Client: The target is a calycin-like domain-containing protein from Clostridium: MKKKAIITVDSSVLNDEEDLIGVVTPGEFYKIDDGFKVEYEETQLSGMEGTKTTIIIREKSFDLIREGTTETKMEFQSNVTTVSMYKTPYGILDVNIHTKKLDINVNENGGSISAIYMLEIGEQPAIKTNLTINIKAD

The starting antibody Fv, with heavy (HC) and light (LC) chains each numbered sequentially: VH: QVQLVQSGAEVKKPGSSVKVSCKASGYTLSKEAVHWVRQAPGQGLEWIGYISLKYGQIEYNQNFKDKATITADESTNTAYMELSSLRSEDTAFYFCARGDLYLFYWGQGTTVTVSS VL: DIQLTQSPSSLSASVGDRVTMSCKSSQSLSFADFGMDALAWYQQKPGKAPKLLIYWASTLQSGVPSRFSGSGSGTDFTLTISSLQPEDIATYYCHQALFGPTFGGGTKLEIK

This is the structural model for those sequences.
């Protein structure tokens, strides 16, 4: 059964932590066979209006999936490097994510995800990034 | 080492077409997208469109969708842009540029002049 | 479409001066997934193709002199030349690629 939830997603560059870039949005949260799923619609505030975001949460990994005007599947698993196509209406990026630290504390009432990862886009130098997801379920 | 070399200047009459080439060396075209950018005399830069062989994608600025056709030939490592139904306002410098997002490498530019 | 407004449209300065120029976006360029801003700066010398100077708002492209720097976030961005050199005579364009590639109108830089 899907629960209504408030989803908070915050990102920042760790080595230069001046401002967090965060999004707070209503969504749905529910249990699946091997974990949990979060679903919500992006708005103009995130710059991805027309995109549906799905977060699939497992014991030791999570996926961030976008479908619509932005299309991607970003996979996070500790000490794993993944490569994703990140498609926007106007360009395609190769996104390399090397997850350095991953903490997942989510149960039937919600919880939190914290990830530290190295981000490399195309041929550019890697950037150390922090991502935090908070789920407050009804 | 990475170079984009464009074909030479063209002088064309209204109503005709022109095909500008952009030959890559030092890398293969399939590694990153090739973009086309226009600069009318005394004006700024205007994006025309791109081709990505890696993802099989071609996208156009809506203003150029009926004017420009972008193609590529992997065997010769060359991208092309064809302009159809030329008019005097198509007179400009045309650049090819390489990058999936930001335009890291640029060709030298091709002048297309449309006059009767 | 996102409009990029550059100011000033032209600028005159002396060799050795600190030079700044502005790029303002009609919408935030924050790339929320990664905490970065999707803004680049290009230099175009007369009769030449543009050259990438800075991407992701503040990352200096390889081979670009360290006197160039970029700053800003969200909608307001600045290109700075810490000590102007004669070879810096050019027009400078800002560019965003994520939300319909657009260029600013340019800032023409001249030496007094």
């Amino acid at each position: 059964m899907k629960k209504k939830a408030i989803i908070t997603v915050d990102s920042s560059v760790l080595n230069d932590e001046e401002d967090l870039i965060g999004v707070v949005t209503p969504g749905e949260f529910y249990k699946i066979d091997d974990g949990f799923k979060v679903e919500y619609e992006e708005t103009q505030l995130s710059g991805m209006e027309g995109t549906k975001t799905t977060i699939i949460i497992r014991e030791k990994s999570f996926d961030l999936i976008r479908e619509g005007t932005t299309e991607t599947k970003m996979e996070f698993q500790s000490n794993v490097t993944t490569v994703s196509m990140y498609k926007t209406p106007y360009g395609i990026l190769d996104v390399n994510i090397h997850t350095k630290k991953l903490d997942i504390n989510v149960n039937e009432n919600g919880g939190s995800i914290s990830a530290i990862y190295m981000l490399e886009i195309g041929e550019q130098p890697a950037i150390k990034t922090n991502l935090t997801i908070n789920i407050k379920a009804d | 080492q990475v170079q984009l070399v464009q074909s030479g200047a063209e002088v064309k009459k209204p109503g005709s077409s022109v095909k500008v080439s952009c030959k890559a060396s030092g890398y293969t075209l399939s590694k990153e997208a090739v973009h086309w950018v226009r600069q009318a005399p005394g004006q700024g830069l205007e994006w025309i469109g791109y081709i990505s062989l890696k993802y099989g994608q071609i996208e156009y600025n809506q203003n150029f969708k009926d004017k420009a056709t972008i193609t590529a030939d992997e065997s010769t490592n060359t991208a092309y842009m064809e302009l159809s139904s030329l008019r005097s306002e198509d007179t400009a410098f045309y650049f090819c540029a390489r990058g999936d997002l930001y335009l890291f490498y640029w060709g030298q530019g091709t002048t297309v002049t449309v006059s009767s | 479409d996102i409009q990029l407004t550059q100011s000033p449209s032209s600028l005159s300065a002396s060799v050795g001066d600190r030079v700044t120029m502005s790029c303002k976006s009609s919408q935030s360029l924050s790339f929320a997934d990664f905490g970065m801003d999707a803004l680049a700066w290009y230099q175009q010398k007369p009769g030449k193709a543009p050259k990438l100077l800075i991407y992701w708002a503040s990352t200096l492209q390889s081979g670009v002199p360290s006197r160039f720097s970029g700053s800003g976030s969200g909608t307001d961005f600045t290109l700075t030349i810490s000590s102007l050199q004669p070879e810096d005579i050019a027009t400078y364009y800002c560019h965003q690629a994520l939300f319909g590639p657009t260029f600013g109108g340019g800032t023409k830089l001249e030496i007094k």

Consultant: All structures and outcomes here are computed predictions, with no experimental check.

Client: Would you expect LC M36F, in CDR-L1, to help this binder engage the target?

Consultant: No, it should hinder engagement. LC M36 rests against target V13 and I127. Phenylalanine keeps both and adds target L119, so lost contacts don't explain it. A rigid ring may fit less comfortably than flexible methionine. The starting design remains the parent.

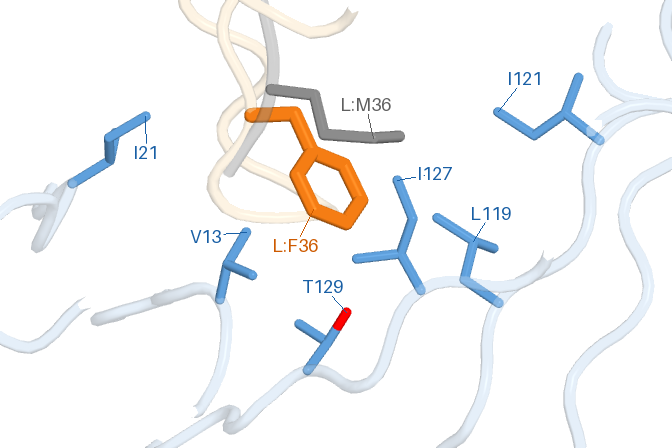
LC M36F near target V13, L119 and I127, with the old side chain gray, the new one orange and target residues blue. Here and below, any dashes link polar atoms that lie close in one sampled model; a bond that most other predictions lack is treated as absent in the text.

Client: Would the LC A32L mutant bind better or worse than the parent?

Consultant: Better, by prediction. The alanine, also in CDR-L1, offers a backbone hydrogen bond to target S11. Leucine preserves it and reaches target V9, I21, G22, V23 and M48, probably filling a nonpolar patch that alanine is too short to cover. HC R98 also gains a salt bridge to target E123. This becomes the parent.

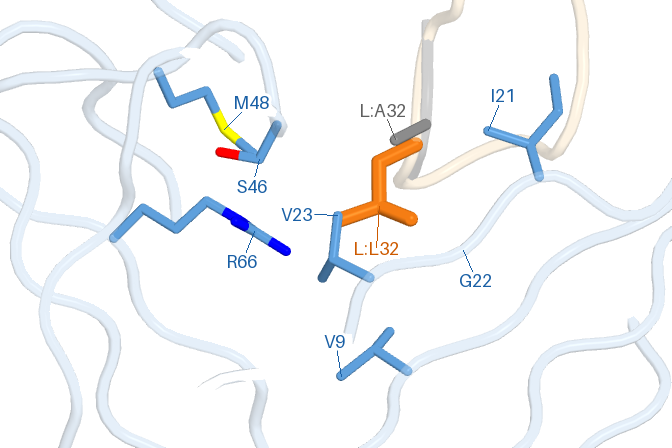
LC A32L with target V9, I21, V23 and M48.

Client: Is LC F31H next door an improvement?

Consultant: Yes, a predicted improvement, and it carries forward. The phenylalanine lies against target Y86 and L93, whereas histidine sits by target G47 and M48. LC L32 gains a backbone-to-backbone hydrogen bond with target S46, and LC D33 takes over its contact with target M48. LC D33 loses its backbone bond to target Y117, and LC F34 leaves target V95. The smaller, more polar ring seems to let the loop settle more favorably.

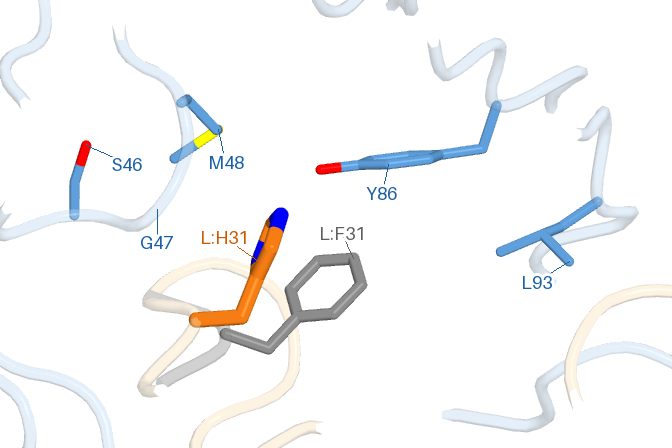
LC F31H with target G47, M48, Y86 and L93.

Client: Should HC Y55F, in CDR-H2, help?

Consultant: No, predicted engagement seems unaffected. The tyrosine touches target M85 and I92 and hydrogen-bonds to target D94. Phenylalanine gives up that bond but lies against all three and target L93. The extra packing may offset the missing hydroxyl. The parent stays.

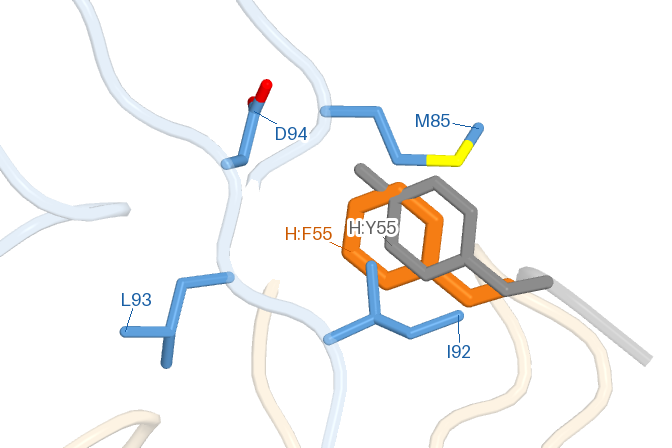
HC Y55F with target M85, I92, L93 and D94.

Client: Would HC D100T bind better or worse?

Consultant: Neither; it is modelled as about the same. This CDR-H3 aspartate only grazes target I92 and L93. Threonine sits more snugly against L93, apparently too small a change to matter, and is not kept.

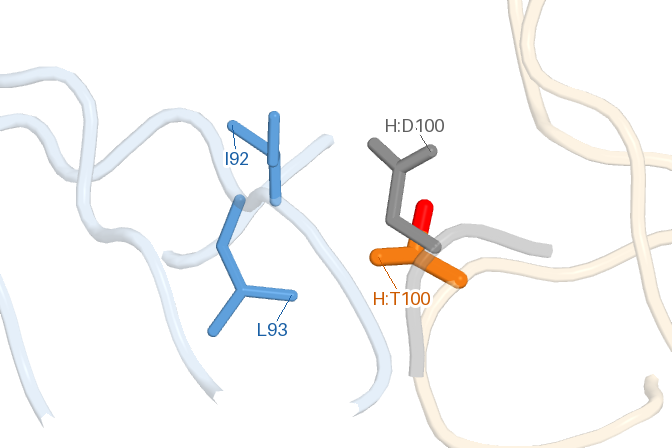
HC D100T beside target I92 and L93.

Client: Is LC G35M an improvement on the parent?

Consultant: No, it's a predicted step backward, and we drop it. The CDR-L1 glycine skims target S11, S12, V13, D19 and I21. Methionine presses against target S11, S12, V13, L20 and I21, while LC L32 loses target V23. I infer that a long side chain displaces the loop, or that the loop needs glycine's backbone freedom.

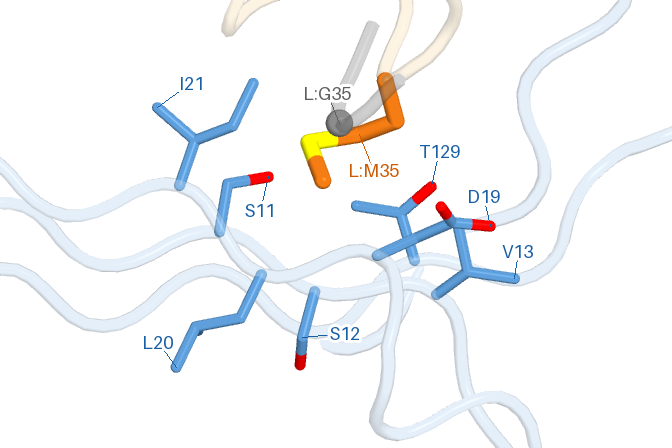
LC G35M with target S11, S12, V13, L20 and I21.

Client: Would you expect HC Q57H and HC Y102F together to help?

Consultant: Yes, they should help, and the pair forms the new parent. In CDR-H2, histidine touches target I92 as glutamine does. In CDR-H3, either ring at HC 102 merely brushes target Q124. The gains lie nearby: HC Y55 and D100 now meet target L93, and D100 forms a backbone hydrogen bond to target Q124. Both loops may seat better, but neither edit can be credited alone.

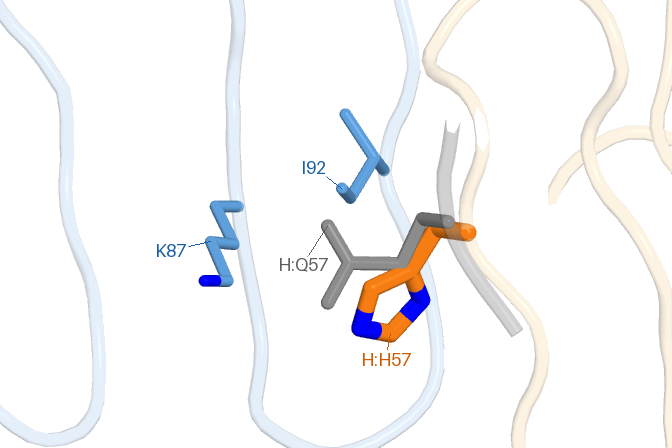
HC Q57H near target K87 and I92.

Client: Would HC E32Y, in CDR-H1, bind better or worse?

Consultant: Worse than the parent, the prediction says. The glutamate lies against target E123, and tyrosine hydrogen-bonds to it instead, which looks attractive locally. However, HC Y50, H57 and D100 lose target G91, I92 and L93, respectively. Those losses may outweigh the bond and the new contacts of HC L103 with target Q124 and LC F34 with target L119. The parent stands.

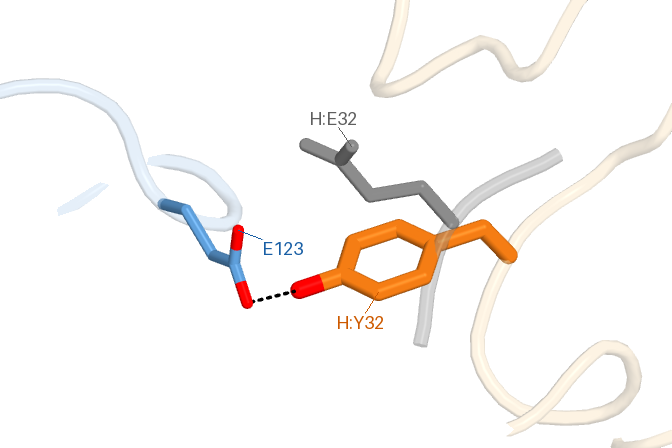
HC E32Y beside target E123.

Client: Is LC D33W an improvement?

Consultant: No, it's predicted to be a large step backward. This CDR-L1 aspartate makes a salt bridge to target R66 and a hydrogen bond to target Y86, and touches target M48 and M74. Tryptophan reaches target V9, L64, L131 and I133 and makes a backbone bond to target Y117, but loses both of the aspartate's polar links. HC Y55 and D100 also leave target L93, and D100 loses its bond to target Q124. Added nonpolar bulk seems a poor substitute for a charge partner to the arginine, so aspartate stays.

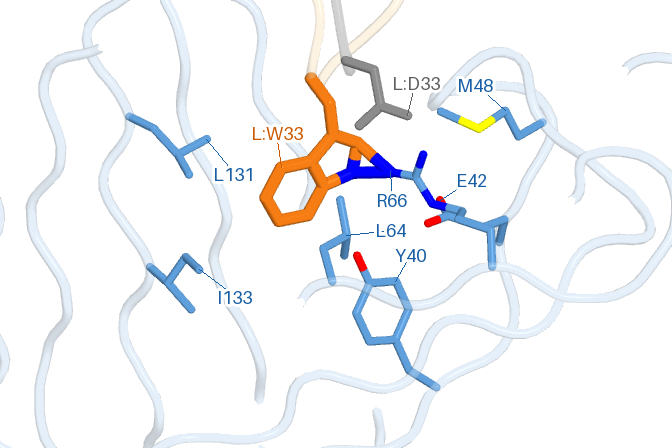
LC D33W with target M48, L64, R66, L131 and I133.

Client: Should LC S30A help engagement?

Consultant: No, it seems unaffected in the prediction. Serine and alanine both touch target I21 from CDR-L1, suggesting that the hydroxyl adds little. A like-charge approach between LC D37 and target D19 disappears without evident benefit. We keep the parent.

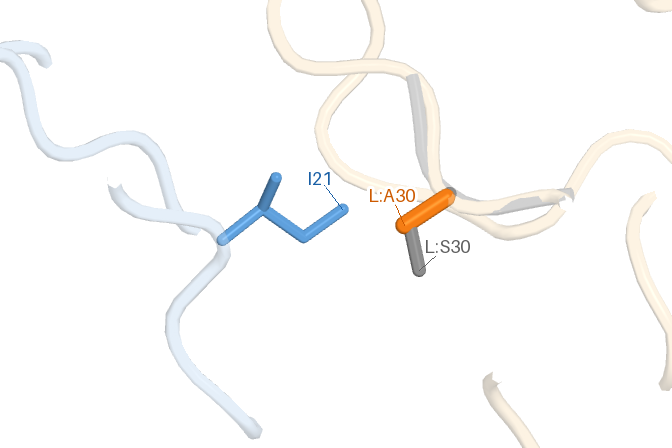
LC S30A beside target I21.

Client: Would LC M36Q bind better or worse?

Consultant: Neither; predicted binding is about the same, so methionine stays. Glutamine holds on to target V13 but loses target I127, while LC F99 picks up target P89 and LC D37 moves clear of target D19. Since phenylalanine fares worse here, a slim, flexible shape may matter more than hydrophobicity.

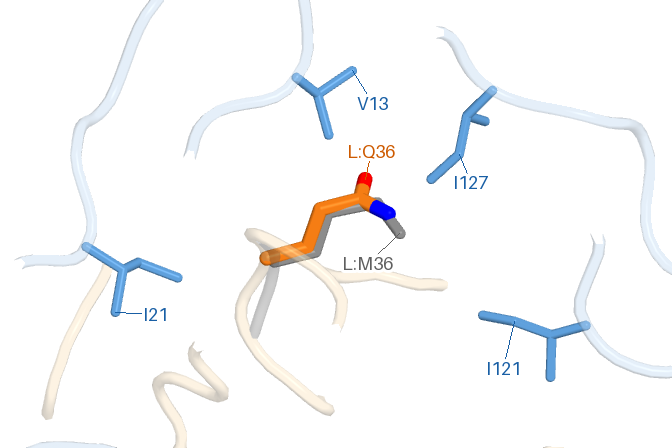
LC M36Q with target V13 and I127.

Client: Is combining HC E32Y with LC M36Q an improvement?

Consultant: No, it's modelled as on par, and neither is kept. The tyrosine now rests against target E123 without a hydrogen bond, and the glutamine again keeps target V13 but not I127. HC R98 gains a salt bridge to target E123 and LC Y55 meets target Q124, while HC D100 loses target L93 and Q124, and LC W56 loses target I121. The penalty of HC E32Y alone disappears, for reasons the contacts leave unclear.

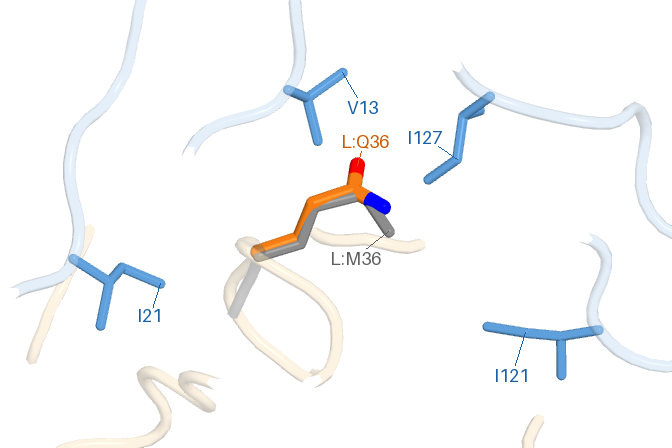
LC M36Q in the double mutant, with target V13, I121 and I127.

Client: Would you expect LC F99K, in CDR-L3, to help?

Consultant: No, computed engagement is about unchanged. Phenylalanine touches target G47, whereas lysine forms a salt bridge with target E49, and LC H31 also loses target G47. The charge pair may only repay the lost packing. The parent stays.

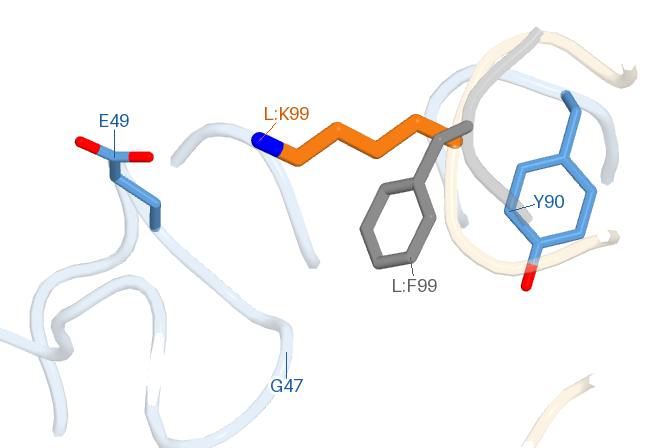
LC F99K with target G47 and E49.

Client: Would LC Q27T bind better or worse?

Consultant: Neither, by prediction, and it is not kept. Both side chains hydrogen-bond from CDR-L1 to Q44 in a target helix, so the shorter polar residue appears to do the same job.

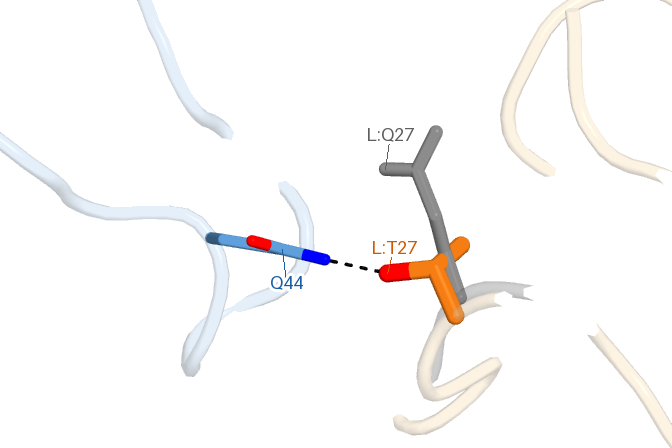
LC Q27T beside target Q44.

Client: Which design is best overall?

Consultant: The one carrying LC A32L, LC F31H, HC Q57H and HC Y102F. It is predicted to bind far better than the start, with a confidently modelled interface.

Its sequence is: VH: QVQLVQSGAEVKKPGSSVKVSCKASGYTLSKEAVHWVRQAPGQGLEWIGYISLKYGHIEYNQNFKDKATITADESTNTAYMELSSLRSEDTAFYFCARGDLFLFYWGQGTTVTVSS VL: DIQLTQSPSSLSASVGDRVTMSCKSSQSLSHLDFGMDALAWYQQKPGKAPKLLIYWASTLQSGVPSRFSGSGSGTDFTLTISSLQPEDIATYYCHQALFGPTFGGGTKLEIK

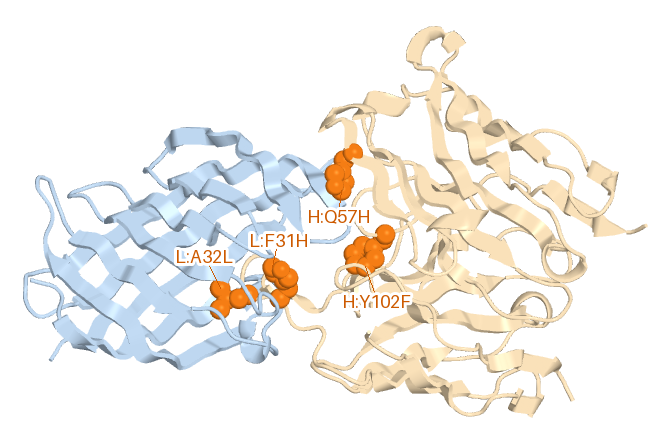
The final complex, with the target pale blue, the binder pale orange and side chains that differ from the start as orange spheres.

Client: What does this target want from a binder?

Consultant: The predictions favor a closely fitted CDR-L1: histidine at LC 31 by target G47 and M48, leucine at LC 32 against target V9 and V23, and above all aspartate at LC 33 for target R66 and Y86. They favor glycine at LC 35 and a flexible side chain at LC 36.

On the heavy chain, they favor preserving contact with target G91 through D94, using an aromatic ring at HC 55 and the paired HC H57 and F102. HC K54 supplies a salt bridge to target D94, though no mutant probes it. LC 27, 30 and 99 and HC 55 and 100 tolerate the substitutions tried.

Avoid tryptophan at LC 33, methionine at LC 35, phenylalanine at LC 36 and HC E32Y on its own. Each makes new contacts, yet each is predicted to weaken binding.